Mutating a nanobody against a HicB-like protein

The starting design is a nanobody of 124 residues, modelled against a HicB-like protein from Pasteurellaceae, or possibly one domain of it. Residues are numbered sequentially along each chain, without an antibody numbering scheme.

Target: MATKQQPNIIYIDHYPAIVSYVPELKMFRGKFLNTTGYCDFIADSVVGLYQEGKISLDEYLADCRENGIVAFEQEKQKTFTLRYDETLSELVTQQAKARGISINHLIIEAIEQHLAQRL

Starting design: QVQLQESGGGLVQAGDSLRLSCAASGRPVVHLNMGWFRQAPGKEREFVAGIRAASIDTHYADFVKGRFTISRDNVKNTVYLQMNSLKPEDTAVYYCAAAPPHKNLTVVSQMNYWGQGTQVTVSS

Predicted starting complex, target first:
């Protein structure tokens, strides 16, 4: 059984942030996911990450409220026509129905699973 | 509360170099978008150079690319602007500015904290 390792994600006020090491600064950077703007923070300890992440998040959310900005990206959709064989189309439709999801959802899920396995 | 103090301005001749300093207090500069802006007489304040919070990413206005270098010293809590090959067109009051990480560091109206400015005069 192959398991995919999750990125280093921490939660601050229930919002996920991805953490990475910045060698040039000898510190850890956090980046809140799915924000419409840049919402980053940095610290040299785990405790510091939660503290600085809270500060950064609160400043970001307050600014969004003050300026009428939507703080998190609504789904930014790209649209194109996907063409595939009738045989594949029937299989995709049957699996979507069996799972109670849309064909669009199934295809997105398959793409995400494929890309995640390359990490 | 962030306070910024610029220094290092002066009168120089074209082709000279000058190093501006911006000492910050109240918050570590690594937690802030830090930038240099300038304002020549009769003109609007404009972005010169910036360094993004929580990173080593730097940004430069097109007119200064290759001549100016921004840097940050997290121990001294200071940001520098090394200005080489100065031209008379670079004559201006130079301002240090800072903002939280989510702000656009190239936009004057998005900066939350400003220094008082330092005059740079480049004679021909």
């Amino acid at each position: 059984m192959a398991t995919k390792q999750q990125p280093n994600i921490i939660y601050i006020d229930h919002y996920p942030a991805i953490v990475s090491y910045v060698p040039e600064l000898k510190m850890f950077r956090g980046k809140f996911l799915n924000t419409t703007g840049y919402c980053d923070f940095i610290a040299d300890s785990v405790v510091g990450l939660y503290q600085e992440g809270k500060i950064s998040l609160d400043e970001y959310l307050a600014d969004c409220r003050e300026n009428g900005i939507v703080a998190f990206e609504q789904e930014k959709q790209k649209t194109f026509t996907l063409r595939y064989d009738e045989t594949l189309s029937e299989l995709v439709t049957q699996q979507a129905k069996a799972r109670g999801i849309s064909i669009n959802h199934l295809i997105i899920e398959a793409i995400e699973q494929h890309l995640a396995q390359r990490l | 509360q962030v306070q910024l103090q610029e220094s290092g301005g002066g009168l120089v001749q074209a082709g000279d170099s000058l190093r501006l300093s911006c000492a910050a207090s109240g918050r570590p500069v690594v937690h802030l978008n830090m930038g240099w802006f300038r304002q020549a007489p009769g003109k609007e304040r404009e972005f010169v150079a910036g360094i993004r919070a929580a990173s080593i990413d730097t940004h430069y206005a097109d007119f200064v690319k290759g001549r100016f270098t921004i840097s940050r010293d997290n121990v001294k809590n200071t940001v520098y602007l090394q200005m080489n090959s100065l031209k008379p067109e670079d004559t201006a009051v130079y301002y240090c500015a800072a903002a939280p990480p989510h702000k656009n560091l190239t936009v004057v109206s998005q900066m939350n904290y400003w220094g008082q400015g330092t005059q740079v005069t480049v004679s021909s």

All three of the binder's CDR loops reach the target. In CDR1, R27 forms a salt bridge with target E59, and V30 rests on the target's strand residues M27 and I42. H31 lies against target I42 and E52, hydrogen bonding to the backbone of the former and to the latter. In CDR2, R52 leans on target Y38, A54 on target F41 and I42, and I56 on target E24 and L25. In CDR3, P101 meets the target's loop residue D40, while its neighbours face a target helix: P100 touches E59, H102 lies along E59, Y60 and D63, and K103 pairs with D63.

Every structure and outcome here comes from computation, and none from an assay. Each design is made from the running best and compared with it, beginning with the starting design.

Q: How do R52K and S55D, both in CDR2, look for binding?

A: Poor; predicted binding deteriorates. Serine 55 only grazes target L25 and R29, and the aspartate gains a salt bridge with R29. Meanwhile the lysine keeps little of the arginine's contact with target Y38. An exposed salt bridge may be worth less than that lost packing, though the design cannot separate the mutations.

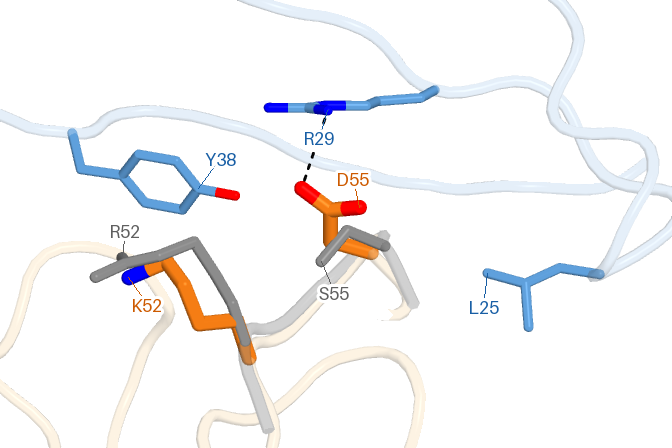
S55D and R52K beside target L25, R29 and Y38, with old side chains gray, new ones orange and target residues blue. In every panel, a dashed line is a polar contact in that particular model; the description keeps to bonds found in a majority of the models.

Q: Would V30I in CDR1 with I56T in CDR2 be a step backward for this binder?

A: No, the prediction is more like standing still. Isoleucine 30 keeps target I42 and trades M27 for L25, while the smaller threonine 56 keeps target L25 and loses E24. The binder also loses H31's hydrogen bond to the target backbone and P101's contact with target D40, at no evident net cost. The starting design remains the running best.

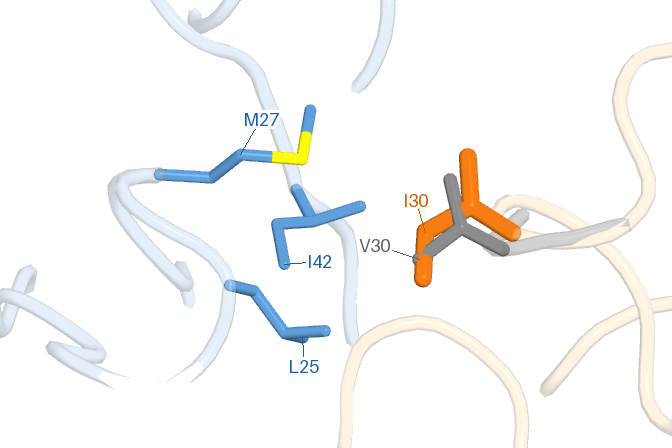
V30I beside target L25, M27 and I42.

Q: Would the H31Y variant bind the target better or worse than the running best?

A: Worse, by prediction. Tyrosine still lies against target I42 and E52, but makes none of the histidine's hydrogen bonds. The binder's R27 also switches its salt bridge from target E59 to E52, which suggests that the larger ring disturbs how CDR1 sits.

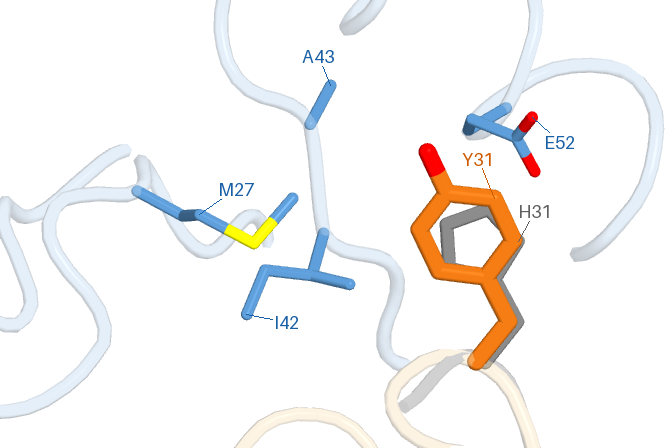
H31Y among target M27, I42, A43 and E52.

Q: In the computational model, does H31T with R52K tighten or loosen the complex with the target?

A: It tightens the modelled complex, and this design becomes the running best. Threonine touches only target E52, giving up the histidine's hydrogen bonds and its contact with I42. Lysine this time stays against target Y38, and the binder's A54 loses target F41. Those losses hardly explain a gain. A compact residue at 31 may simply fit more easily, but neither mutation can take the credit alone.

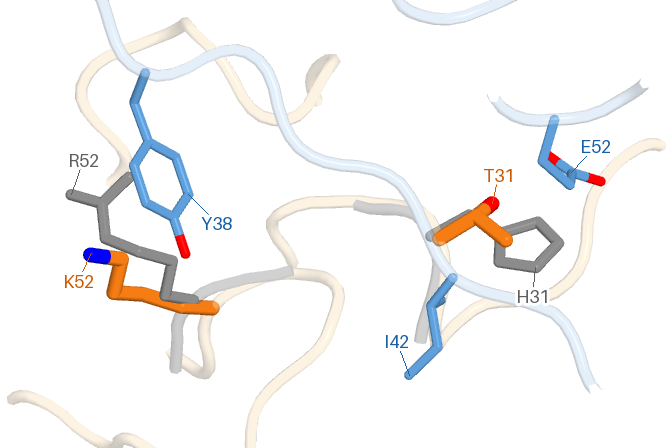
H31T and R52K with target Y38, I42 and E52.

Q: How does P100R, in CDR3, look for binding?

A: Very poor; predicted binding deteriorates sharply. Proline sits against target E59, and an arginine might seem a natural partner for that acid, yet the model cannot place the variant reliably. Proline restricts the backbone, so its removal may unsettle CDR3, or the long side chain may lack room.

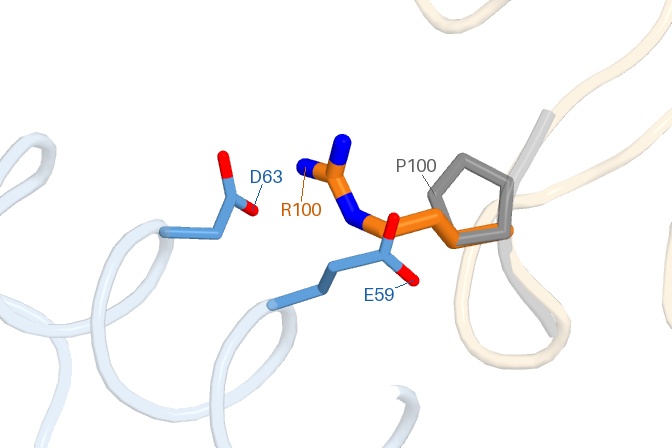
P100R near target E59 and D63, with the variant laid onto the earlier design's pose.

Q: Would H102T with K103W be a step backward?

A: Yes, predicted binding worsens greatly. In the running best, H102 lies along target E59, Y60 and D63 and shares a backbone hydrogen bond with target Y38, while K103 pairs with target D63. The variant has no dependable binding geometry. Threonine probably covers less of the helix, and tryptophan brings bulk without a positive charge; either could be responsible.

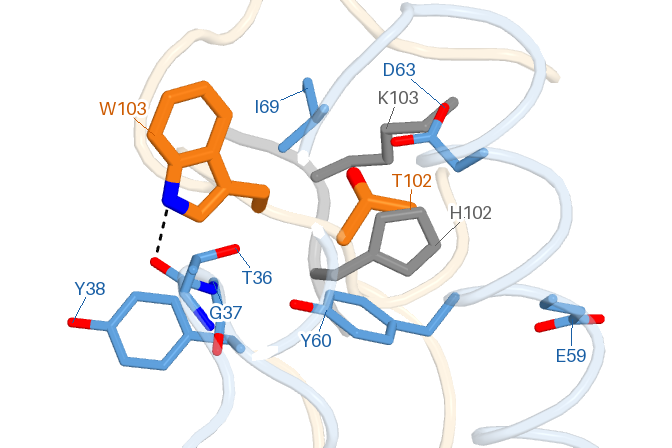
H102T and K103W with target Y38, E59, Y60 and D63.

Q: Would a variant with V30Y and P100Y bind better or worse than the running best?

A: Far worse, according to the model. Tyrosine 30 keeps the valine's partners, target M27 and I42, and tyrosine 100 keeps target E59 while adding I55. The binder's R27, however, leaves target E59 for E52 and I55. The rings may be crowding the loops out of position, so added contact need not mean a better fit.

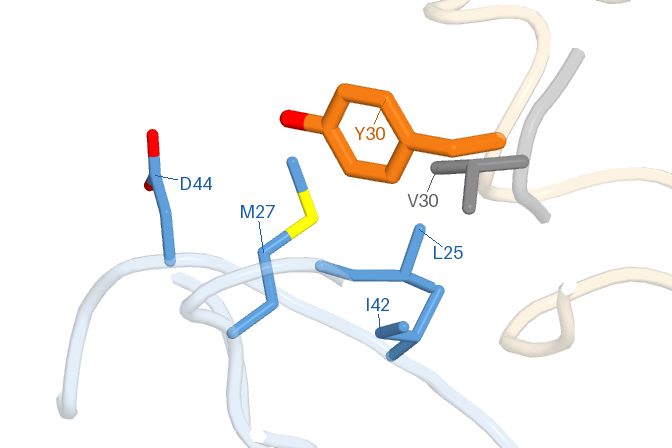
V30Y beside target L25, M27, I42 and D44.

Q: Does I56L with P101M tighten or loosen the modelled complex?

A: It loosens the modelled complex considerably. Leucine 56 keeps target E24 but loses L25. Methionine 101 extends the proline's contact with target D40 to Y38 and F41, and the binder's A54 loses a contact with target R29. The methionine's reach may not repay the loss of proline's rigidity, though the leucine could share the blame.

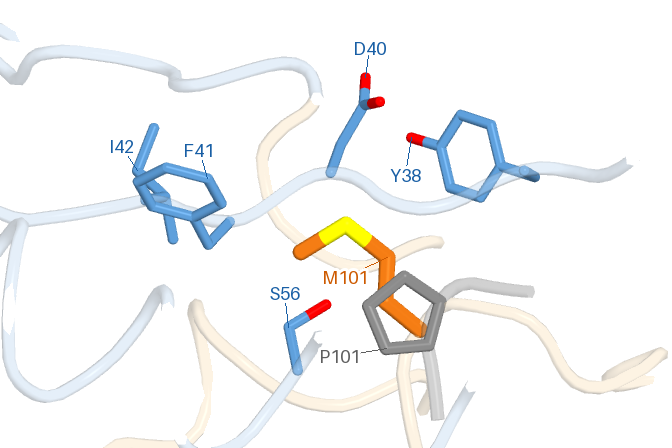
P101M with target Y38, D40, F41, I42 and S56.

Q: How do T31H and K103N look for binding?

A: Very poor; predicted binding falls a long way. Histidine 31 regains its hydrogen bonds to target E52 and the I42 backbone, while the short, neutral asparagine loses the salt bridge and scarcely reaches target D63. In CDR2, A53 gains a backbone hydrogen bond to target Y38, and A54 trades target R29 for D40 and F41. In CDR3, P100 and P101 come away from target E59 and D40. That weakened CDR3 contact may outweigh the gains, but the cost cannot be pinned on one mutation.

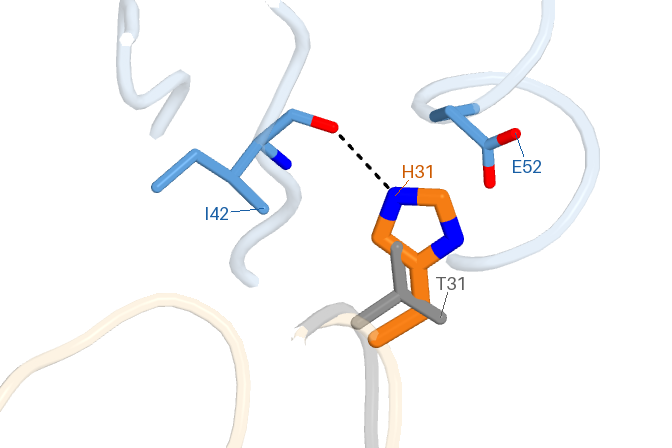
T31H with target I42 and E52.

Q: Would T31Y be a step backward for this binder?

A: Yes, a long one in the prediction. Threonine touches target E52, whereas tyrosine lies over target M27 and I42. The binder's R27 again moves from target E59 to E52, A54 loses target R29, and I56 loses target L25. Tyrosine has now done badly against both histidine and threonine, probably because its bulk shifts the neighbouring contacts.

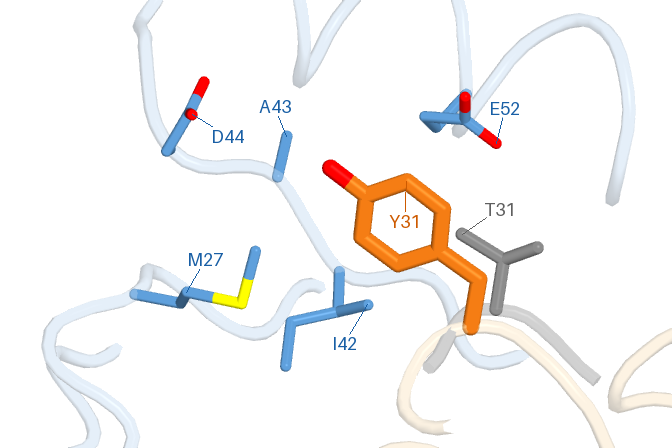
T31Y among target M27, I42, A43, D44 and E52.

Q: Would a variant with R27K and P101F bind better or worse than the running best?

A: Much worse, by prediction. R27 supplies the salt bridge to target E59 and P101 rests on target D40, but with both replaced the model finds no convincing arrangement. Lysine keeps the charge, with less reach and hydrogen bonding capacity, while phenylalanine puts a large ring where proline constrained the loop. Their separate effects are unknown.

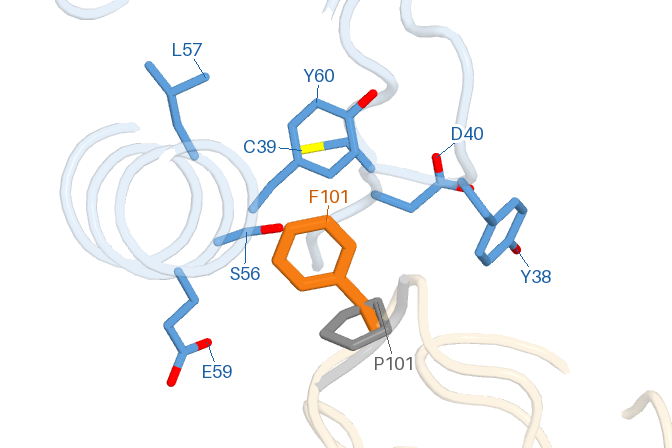
P101F near target Y38, C39, D40 and Y60, with the variant laid onto the earlier design's pose.

Q: In the model, does T31K with S55F tighten or loosen the complex?

A: It loosens the modelled complex severely, leaving its geometry uncertain. Beforehand, threonine 31 touches target E52 and serine 55 just brushes target L25. Lysine could in principle pair with the glutamate, and phenylalanine could cover the leucine. Both are much larger than what they replace, and one or both may not fit.

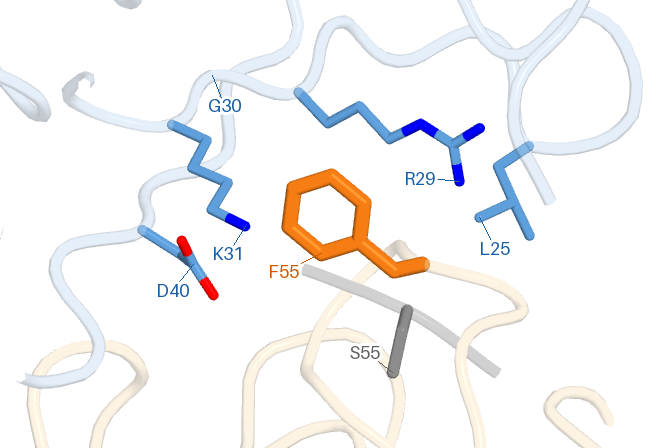
S55F near target L25, R29, K31 and D40.

Q: How does V30A look for binding?

A: Promising: predicted binding improves, and this design becomes the running best. Alanine retains only a trace of the valine's contact with target M27 and I42. The gains lie in CDR2, where A53 makes a backbone hydrogen bond to target Y38 and A54 settles against target D40 and F41. They come despite the loss of A54's packing with target R29, P101's contact with target D40 and K103's salt bridge with target D63. Trimming CDR1 plausibly lets the binder seat itself better, although similar CDR2 contacts did not rescue the design with T31H and K103N.

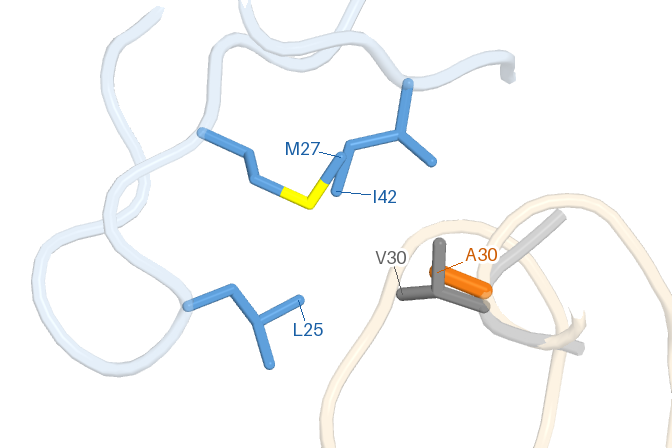
V30A beside target L25, M27 and I42.

Q: Would R27H be a step backward?

A: Yes, predicted binding worsens greatly. Arginine bridges to target E59, whereas histidine, shorter and mostly neutral, holds no lasting contact with the target, and the binder docks differently. Since this is the only mutation, it suggests that the arginine helps set the binder's orientation.

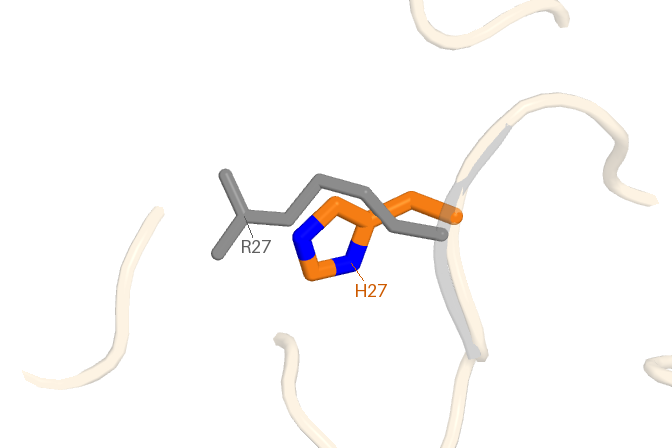
R27H, with the old binder laid onto the new pose and no target residue close enough to be drawn.

Q: Would a variant with K52Y and A53F bind better or worse than the running best?

A: Far worse in the model, which cannot settle on a placement. In the running best, K52 lies against target Y38 and the backbone of A53 hydrogen bonds to that same residue. A backbone bond needs a close approach, which adjacent aromatic side chains could well obstruct.

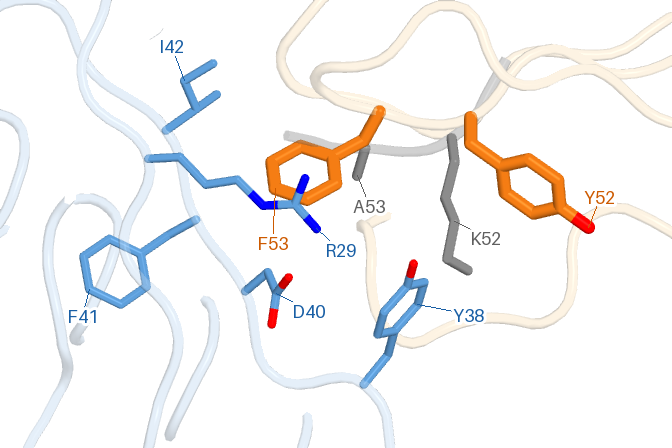
K52Y and A53F with target R29, Y38, D40, F41 and I42.

Q: Does A30Q with P100R tighten or loosen the modelled complex?

A: It loosens the modelled complex greatly. Alanine 30 lightly touches target M27 and I42, and proline 100 meets target E59, but the variant's position is too uncertain to read contacts from. P100R was already very damaging on its own, so this design says little about glutamine at 30.

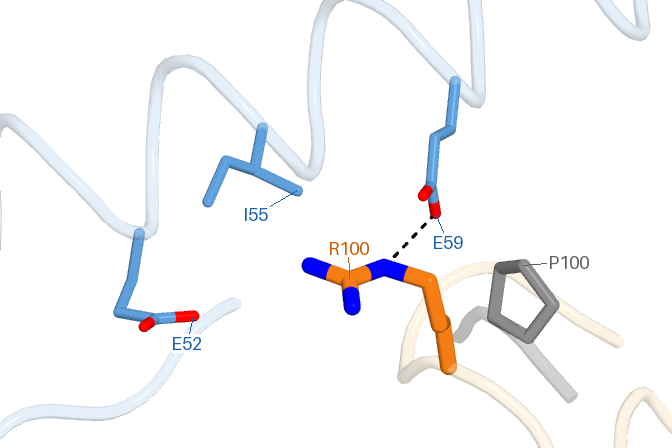
P100R near target E52, I55 and E59.

Q: How does T31R look for binding?

A: Very poor; predicted binding drops steeply. Threonine sits against target E52, and replacing it with arginine leaves no trustworthy placement. As with P100R, a nearby acid is not enough to make arginine welcome. Limited room is a likely reason, consistent with the results for tyrosine and lysine at 31.

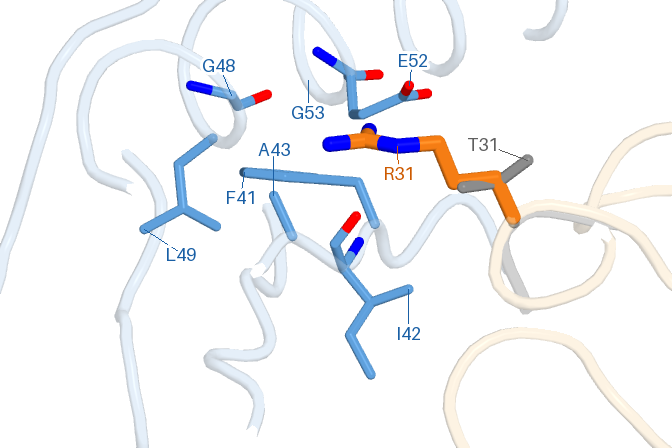
T31R near target F41, I42, L49 and E52, with the variant laid onto the earlier design's pose.

The best design overall carries V30A, H31T and R52K. It is predicted to bind far better than the starting design, and its interface is modelled with confidence.

Final design: QVQLQESGGGLVQAGDSLRLSCAASGRPVATLNMGWFRQAPGKEREFVAGIKAASIDTHYADFVKGRFTISRDNVKNTVYLQMNSLKPEDTAVYYCAAAPPHKNLTVVSQMNYWGQGTQVTVSS

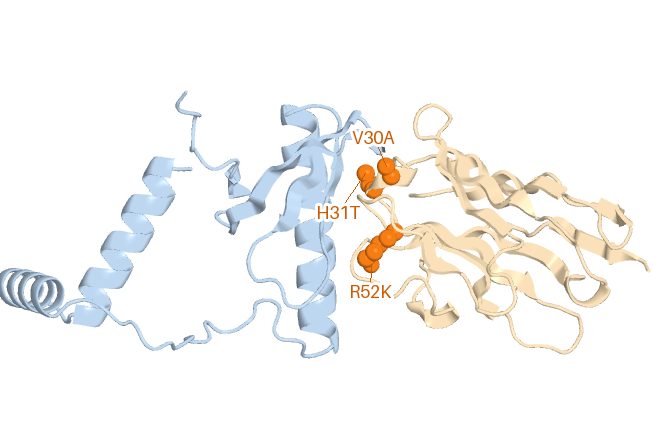
The whole final complex, with the target pale blue, the binder pale orange and the side chains that differ from the start as orange spheres.

Against this target, the predictions favor a CDR1 with a long, positive arginine at 27 to reach target E59, followed by compact residues: alanine at 30, beside target M27 and I42, and threonine at 31, against target E52.

In CDR2, they favor a close approach. K52 lies against target Y38, though its advantage over arginine is never isolated. The small A53 and A54 offer backbone hydrogen bonds to target Y38 and R29 respectively, and A54 also nestles against target D40, F41 and I42. The hydrophobic I56 covers target E24 and L25.

In CDR3, they favor keeping P100 against target E59, P101 against target Y38 and C39, and H102 along the target's helix at E59, Y60 and D63, with its backbone bonded to target Y38. The evidence for 101 and 102 comes only from paired mutations. K103 stays, but its salt bridge appears dispensable.

The predictions disfavor tyrosine or arginine at 31, arginine at 100 and histidine at 27, and every paired design that introduces tyrosine, phenylalanine or tryptophan also fares badly. Above all, they caution against enlarging a side chain merely because a hydrophobic patch or an opposite charge lies nearby.